# Mutating an antibody Fv against a Streptococcus hyointestinalis phage protein

A tyrosine on a β-strand, in the company of several phenylalanines and a glutamate-rich helix, marked a site on a phage protein from Streptococcus hyointestinalis. This protein was the target, and the binder was an antibody Fv. All structures and binding outcomes described here were computed, not measured.

Target sequence: MTNEEIEELLSHLKELVARDAFYTVLRGGRKVAIKNELIKKVVPSLKVSDFNKKELDYNGSGEYIFVFITQEGMKFYIKFKFVFNKGKEKVKFISFHYAELRNA

Starting design: VH: EVQLVESGGGLVQPGGSLRLSCAASGYTFSDYEIHWVRQAPGKGLEWIGGILPENGRTIFSPKFKGRFTISADTSKNTAYLQMNSLRAEDTAVYYCARTFLERSLWYWGQGTLVTVSS VL: DIQMTQSPSSLSASVGDRVTITCRASSSDENIILHWYQQKPGKAPKLLIYSATRLKSGVPSRFSGSRSGTDFTLTISSLQPEDFATYYCQQIDYYSGISTFGQGTKVEIK

Co-folded model of the target and the binder:
């Protein structure tokens, strides 16, 4: 992805998160272990340099999965996709957790 | 920079066949869908279909299914539109476009003119 | 098959006017994605707005989009000479990926 594409991606992500248009994956009947308030604190600080990779979601409708790893402060591994339901777009966070011992 | 260049347009007789090429550069070709859109002279845009080169899966407008096929060659970074049993109403400028967010057509080629005439 | 009815087919307006273009889906199914494109004569279309309301980076802020159910609106708040063009909506059925364009709206400057 180009830097311009990553900037567009981040703008889209940040806008959706700011208006509470997101959710986390249930795992064994419970949510991912991070609270929504922390997601709303971390996501606005994401930068182009935090972009890690784009993957195809083979189990989806040809959708992309995006991965960011924060380089400054507390290191987070963040994995998400955009989903669409009844005219409403949301961010589905597949992973959002602390990343120990990770280097940029 | 992302670039798409169509080629292979020209004059063809009714009932004939033609293959258009869309040469892509400036990105990882297999990772993004390529779609074909046409525009008859003085008319609007018409979506034909698309392909994801990574797995070869296609999506087609029901109107074109059976007469047109879409393929991709990842070794050449090129998508193809094969058009068969051409009719006068297939006369158009043919564009290829690459998707991005929400399957929007983010990058477009310049188009190649196909004229179907006896 | 979802059809998009775009209106008006054409309009004439003066520099500085507010311009509104609409696209209406033939179905009440709200699981459609909509994009807006601008095309100038002899040029390929270019994306203005994606996902009904998202202004693509580098597009002037006088362009905006809105959605109410399956009714979609493109607005130019103050028409400029460079906005003389034809505008198209594109819908995508979210599940099938099958797409259609509206018929287009030609904006002519008086």

The prefixes H: and L: mark the binder's heavy and light chains, each numbered sequentially rather than by an antibody convention. Each variant was built on the running best and compared with it. The starting design had no reliably predicted position on the target, so its contacts were unknown.

## L:S51->G

This mutation removed the side chain of a CDR-L2 serine. Following L:S51->G, the target was predicted to be bound worse than by the running best. The binder's placement remained uncertain, so no contact explained the loss.

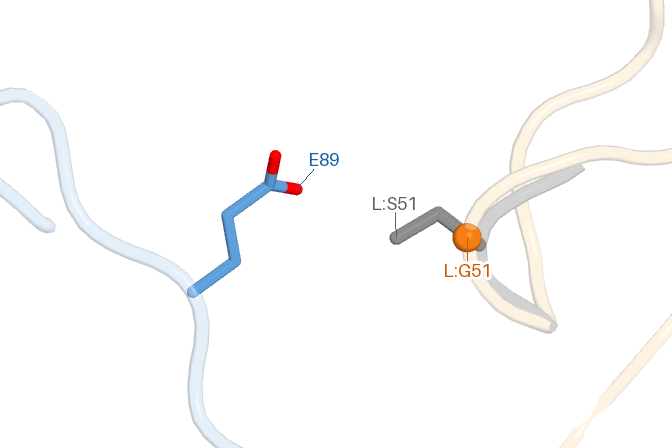
L:S51->G is shown near target E89, with the old side chain gray, the new one orange and target residues blue, as in all close-ups. Throughout, dashed lines are the polar contacts of just the one model drawn; only those that persist from model to model count as bonds in the text.

## L:S51->Y

The same serine became a bulky aromatic residue. The computed call was weakened binding relative to the running best. Again no dependable complex emerged, and serine stayed, having outperformed both a smaller and a larger replacement.

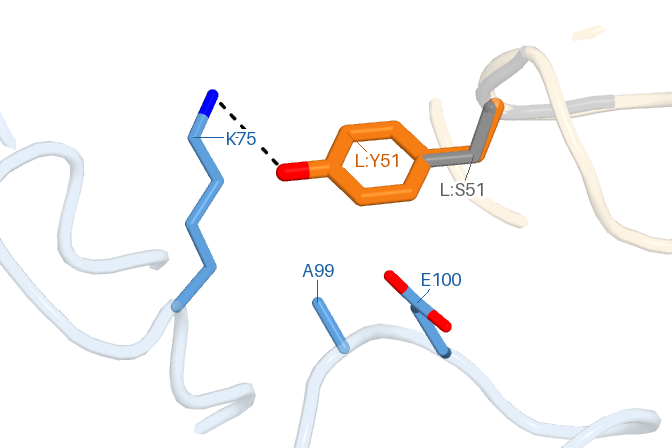
L:S51->Y is shown with target K75, A99 and E100, the old binder overlaid on the new pose.

## L:Y94->D

In CDR-L3, a tyrosine gave way to a short, acidic side chain. For the modelled complex, this was an affinity-reducing change. Losing the ring may have mattered, but there were no trustworthy contacts to confirm it.

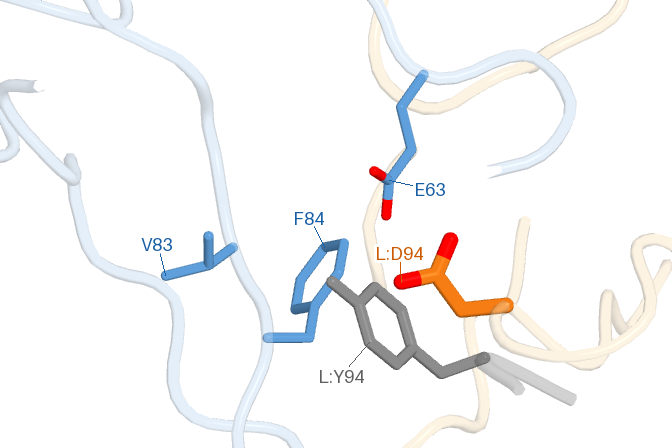
L:Y94->D is shown with target E63, V83 and F84.

## L:Y94->M

Flexible, nonpolar methionine replaced the same tyrosine. Weaker binding was computed for L:Y94->M. The pose stayed unresolved, though the result hinted that hydrophobicity alone could not substitute for tyrosine.

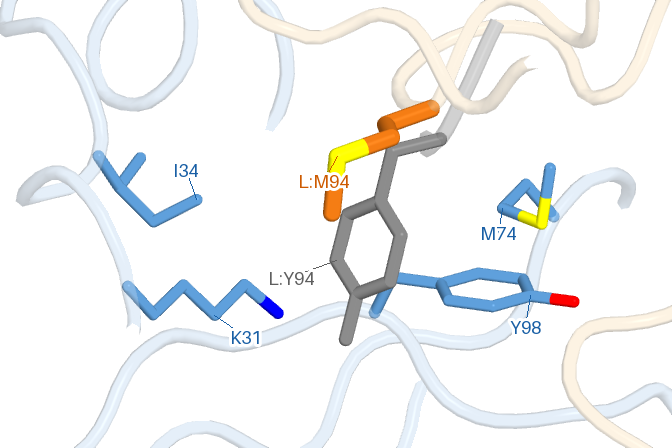
L:Y94->M is shown with target K31, I34, M74 and Y98, the old binder overlaid on the new pose.

## H:Y32->R and L:L55->I

A CDR-H1 tyrosine became positively charged arginine, while a CDR-L2 leucine became its β-branched isomer. Following these mutations, the target was expected to be bound less well. Without a settled pose or separate variants, neither could be blamed alone.

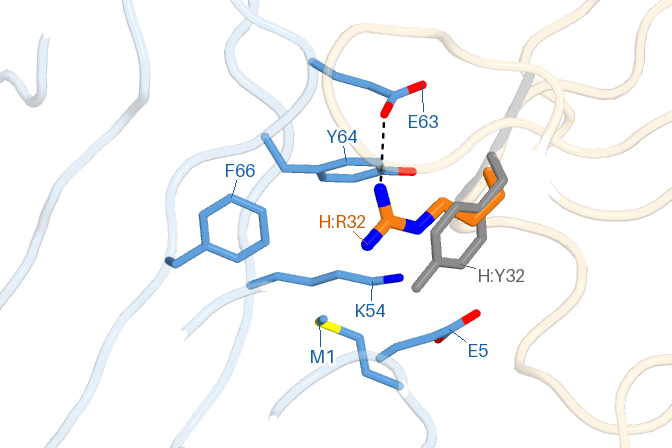
H:Y32->R is shown with target M1, E5, K54, E63, Y64 and F66.

## L:I32->N

Polar asparagine replaced a similarly sized, nonpolar isoleucine in CDR-L1. Predicted binding was weakened relative to the running best. The complex was too uncertain to supply a reason.

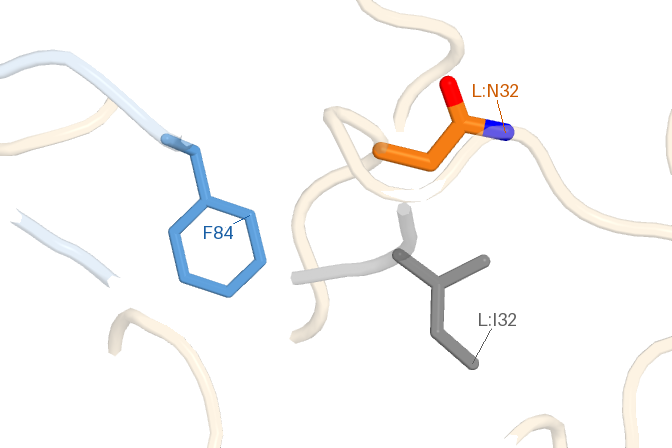
L:I32->N is shown beside target F84.

## L:E30->G

This CDR-L1 mutation removed a negative charge and gave the backbone more freedom. The variant was modelled as affinity-reducing. A looser loop was one possible cause, but no reliable structure supported that inference.

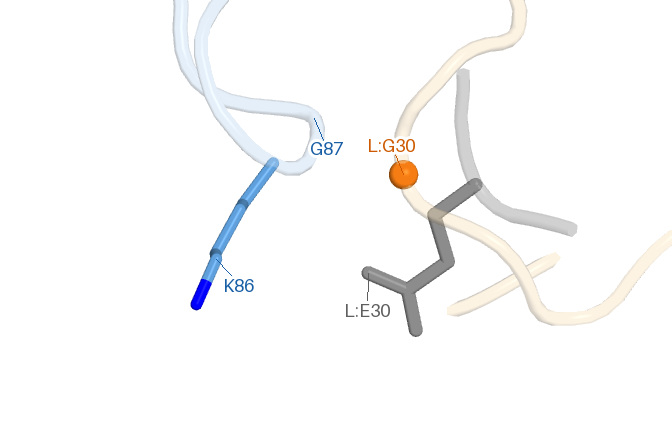
L:E30->G is shown with target K86 and G87.

## H:F100->L

In CDR-H3, phenylalanine became the smaller, aliphatic leucine. The computation gave weaker binding to the target. No credible pose explained why, and the starting design remained the running best.

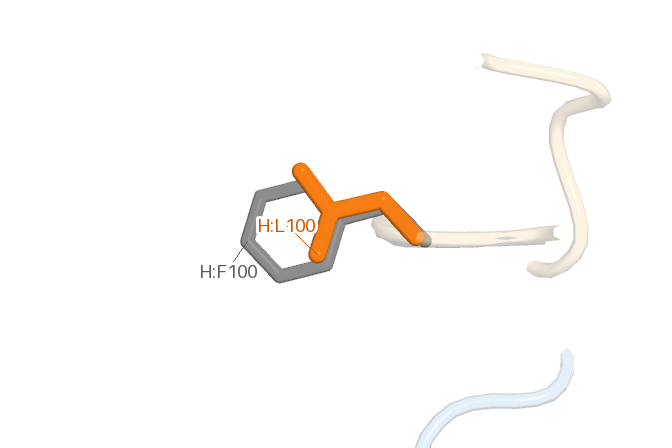
H:F100->L is shown with the old binder overlaid on the new pose and no target residue near enough to draw.

## H:Y32->F

This mutation removed only the hydroxyl of the CDR-H1 tyrosine, whose contacts were unknown. Following H:Y32->F, the target was predicted to be bound far better, and the variant became the running best.

A well-defined complex appeared, with H:F32 resting against target M1, K54 and Y64. A methionine, a lysine's hydrocarbon stem and an aromatic ring all suit a phenyl group. The hydroxyl had perhaps crowded these neighbours or been buried without a hydrogen-bond partner.

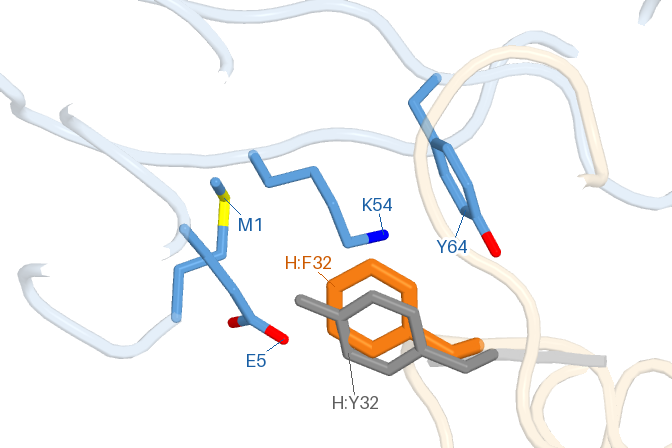
H:Y32->F is shown with target M1, E5, K54 and Y64.

## H:F100->L with H:F32 in place

Leucine again replaced H:F100, which now lay against target M1 and E5. The computed call was weakened binding relative to the running best. Leucine kept the E5 contact but lost M1, suggesting that the broader ring was needed to span both. Phenylalanine stayed.

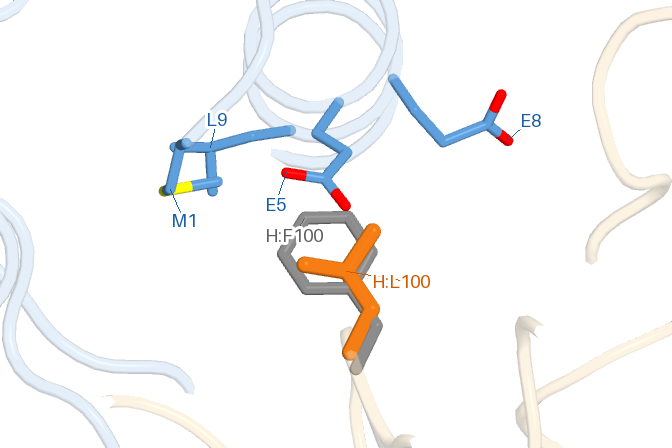
H:F100->L is shown with target M1, E5, E8 and L9.

## H:F100->A and H:R103->K

Two CDR-H3 residues changed together: H:F100 had touched target M1 and E5, and H:R103 had hydrogen-bonded to the backbone of target S61. In the modelled complex, the pair was strongly affinity-reducing and was discarded.

The binder no longer had a dependable placement. Removing the ring plausibly left a gap, in keeping with the leucine result, but lysine's share in the loss could not be separated.

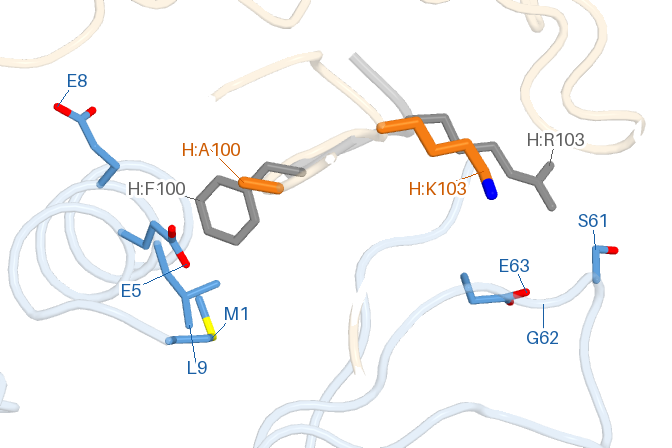
H:F100->A and H:R103->K are shown with target residues including M1, E5 and S61.

## L:E30->Y

Tyrosine replaced L:E30, which had leaned on target K86 and shared a backbone-to-backbone hydrogen bond with target G87. Essentially unaltered binding was computed, and the running best stood.

The tyrosine made no persistent contact, and framework residue L:R67 also lost touch with G87. That these losses cost so little suggested that this target loop contributed only modestly.

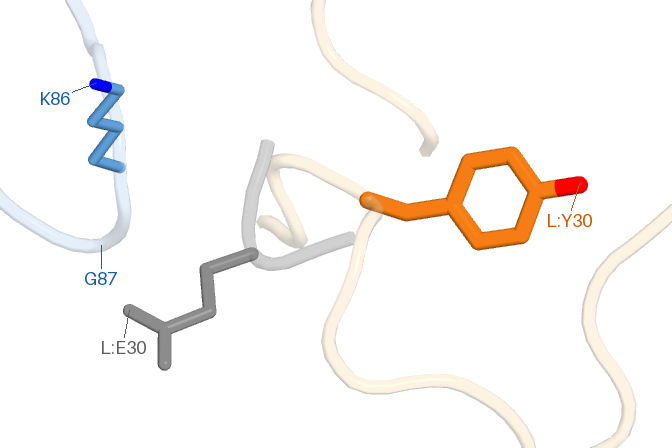
L:E30->Y is shown with target K86 and G87.

## H:T99->D

Aspartate replaced a CDR-H3 threonine that had hydrogen-bonded to target Y64. Following H:T99->D, the target was expected to be bound better, and the mutation was carried forward.

H:D99 retained a hydrogen bond to Y64 and also packed against it. A carboxylate is a good acceptor for a tyrosine hydroxyl, so better pairing and a closer fit may both have helped.

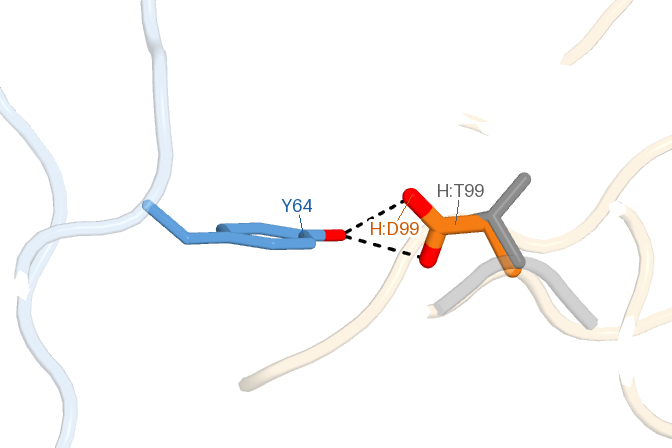
H:T99->D is shown beside target Y64.

## L:E30->L and L:R54->T

Leucine replaced L:E30, the partner of target K86 and G87, and threonine replaced L:R54 in CDR-L2. The arginine had hydrogen-bonded to target H12 and to the side chain and backbone of target S11, lain against H12, and formed a salt bridge with target E15. Predicted binding was improved relative to the running best, and both mutations were kept.

L:L30 preserved the glutamate's contacts. L:T54 retained only the packing against H12, which framework residue L:Y50 now touched too. The smaller threonine may have let the tyrosine approach, and exposed polar bonds are often cheap to lose because water competes for them. Neither mutation was tested alone, so the gain belonged to the pair.

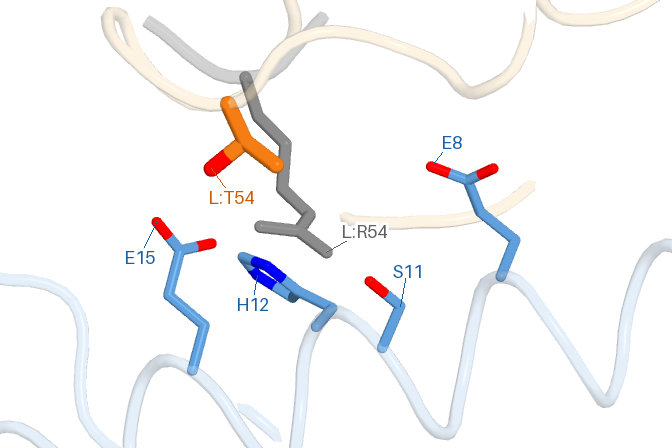
L:R54->T is shown with target E8, S11, H12 and E15.

## H:R57->K

Lysine replaced a CDR-H2 arginine that had no lasting contact with the target. The variant was modelled as roughly affinity-neutral and was not adopted. Lysine also found no steady partner, so the exchange probably left the interface undisturbed.

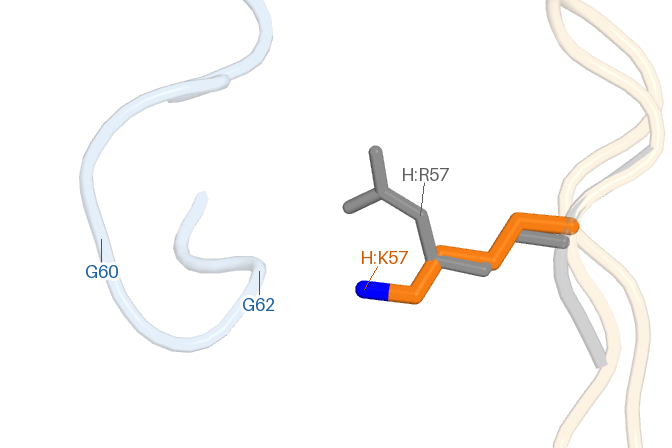
H:R57->K is shown with target G60 and G62.

## H:F100->W and H:Y107->Q

Tryptophan replaced H:F100, by now in contact with target M1, E5 and F66. Glutamine replaced H:Y107, also in CDR-H3, which had both hydrogen-bonded to and rested on E5. Far weaker binding was computed, and both original residues stayed.

The pose became uncertain. An oversized indole, the loss of the tyrosine's hold on E5, or both could have been responsible.

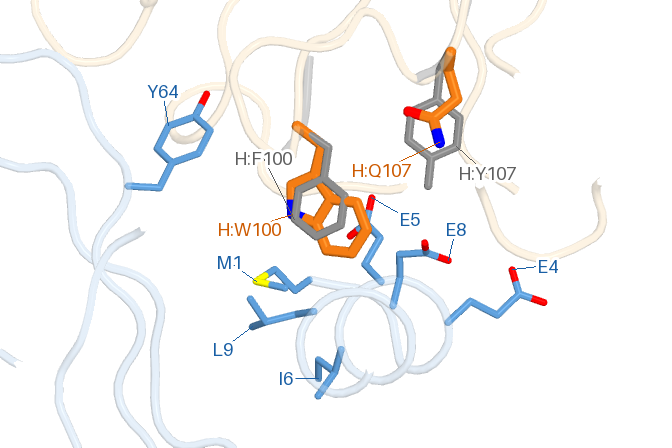
H:F100->W and H:Y107->Q are shown overlaid on the earlier design's pose, with target residues including M1, E5, L9 and Y64.

## H:E102->M

Methionine replaced a CDR-H3 glutamate that had pressed against target E89, bringing two negative charges together. Following H:E102->M, the target was predicted to be bound better, and the variant became the running best.

H:M102 still touched E89 and also reached target F82 and F84. The mutation probably relieved charge repulsion while supplying a flexible, nonpolar side chain suited to the aromatic rings.

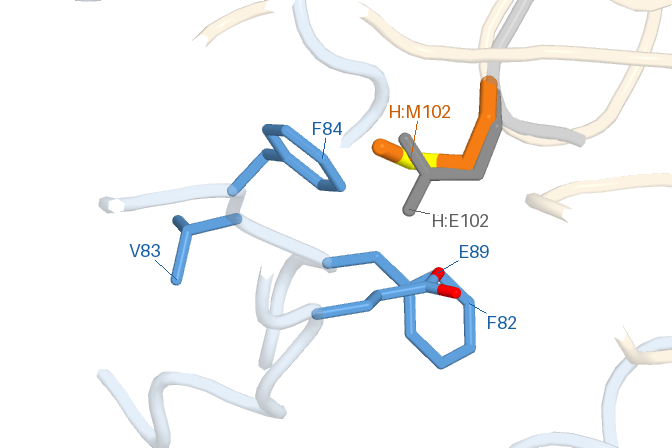
H:E102->M is shown with target F82, V83, F84 and E89.

## L:Y94->R

Arginine replaced L:Y94, which had spread across target S61, E63, V83 and F84 and hydrogen-bonded to E63. The computed call was weakened binding relative to the running best, so tyrosine was retained.

Arginine formed a salt bridge with E63 and still touched F84, but lost S61 and V83. Elsewhere, the hydrogen bond from H:E54 to target Y58 disappeared. The new charge pair apparently did not repay these losses.

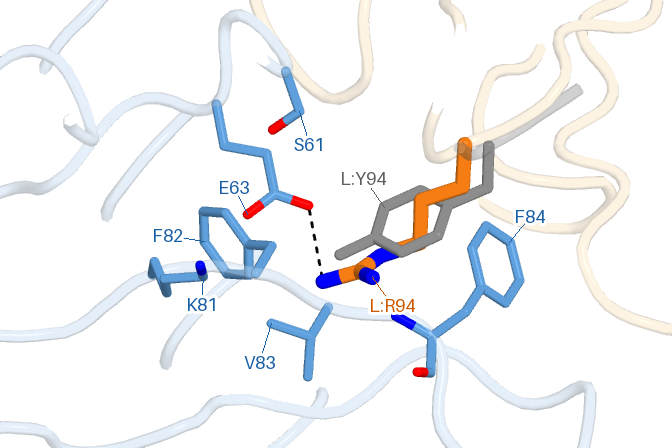
L:Y94->R is shown with target residues including S61, E63, V83 and F84.

## The resulting design

The overall best carried H:Y32->F, H:T99->D, H:E102->M, L:E30->L and L:R54->T. It was predicted to bind far better than the starting design, through a confidently modelled interface.

Final design: VH: EVQLVESGGGLVQPGGSLRLSCAASGYTFSDFEIHWVRQAPGKGLEWIGGILPENGRTIFSPKFKGRFTISADTSKNTAYLQMNSLRAEDTAVYYCARDFLMRSLWYWGQGTLVTVSS VL: DIQMTQSPSSLSASVGDRVTITCRASSSDLNIILHWYQQKPGKAPKLLIYSATTLKSGVPSRFSGSRSGTDFTLTISSLQPEDFATYYCQQIDYYSGISTFGQGTKVEIK

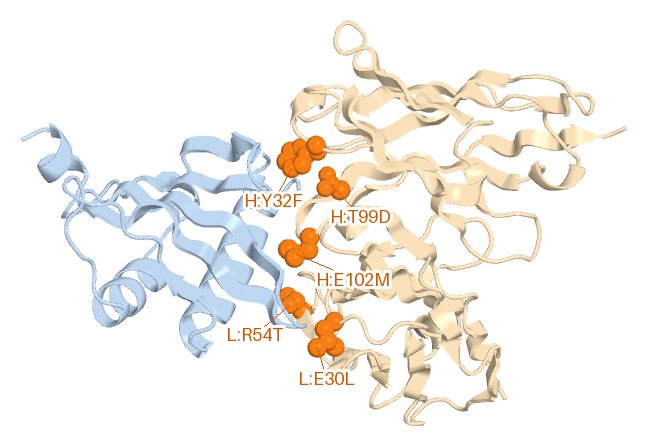
The whole final complex is shown with the target pale blue, the binder pale orange and the side chains that differ from the start as orange spheres.

## What the predictions favored

Around target Y64, the predictions favored a ring without a hydroxyl, H:F32, together with a short hydrogen-bond acceptor, H:D99. Along CDR-H3 they favored nonpolar side chains: H:F100 against target M1, E5 and F66, and H:M102 against target F82 and F84. Between them, H:L101 touched target L9, H12, F66 and F82, although it was never varied.

In the light chain, L:Y94 was preferred to acidic, basic and aliphatic replacements. Small, polar L:S51, which in the final model hydrogen-bonded to target E89, was preferred to glycine and tyrosine in the starting design. The target's acidic helix had polar partners, H:R98 and H:Y107 for E5 and L:Y50 for E8, whose individual worth was not tested.

The predictions argued against shrinking H:F100, placing an acidic side chain beside target E89, or trading broad aromatic packing for a salt bridge. Enlarging H:F100 while replacing H:Y107 was also disfavored. Overall, they favored a closely fitted hydrophobic core, edged with hydrogen bonds and free of like-charge contacts.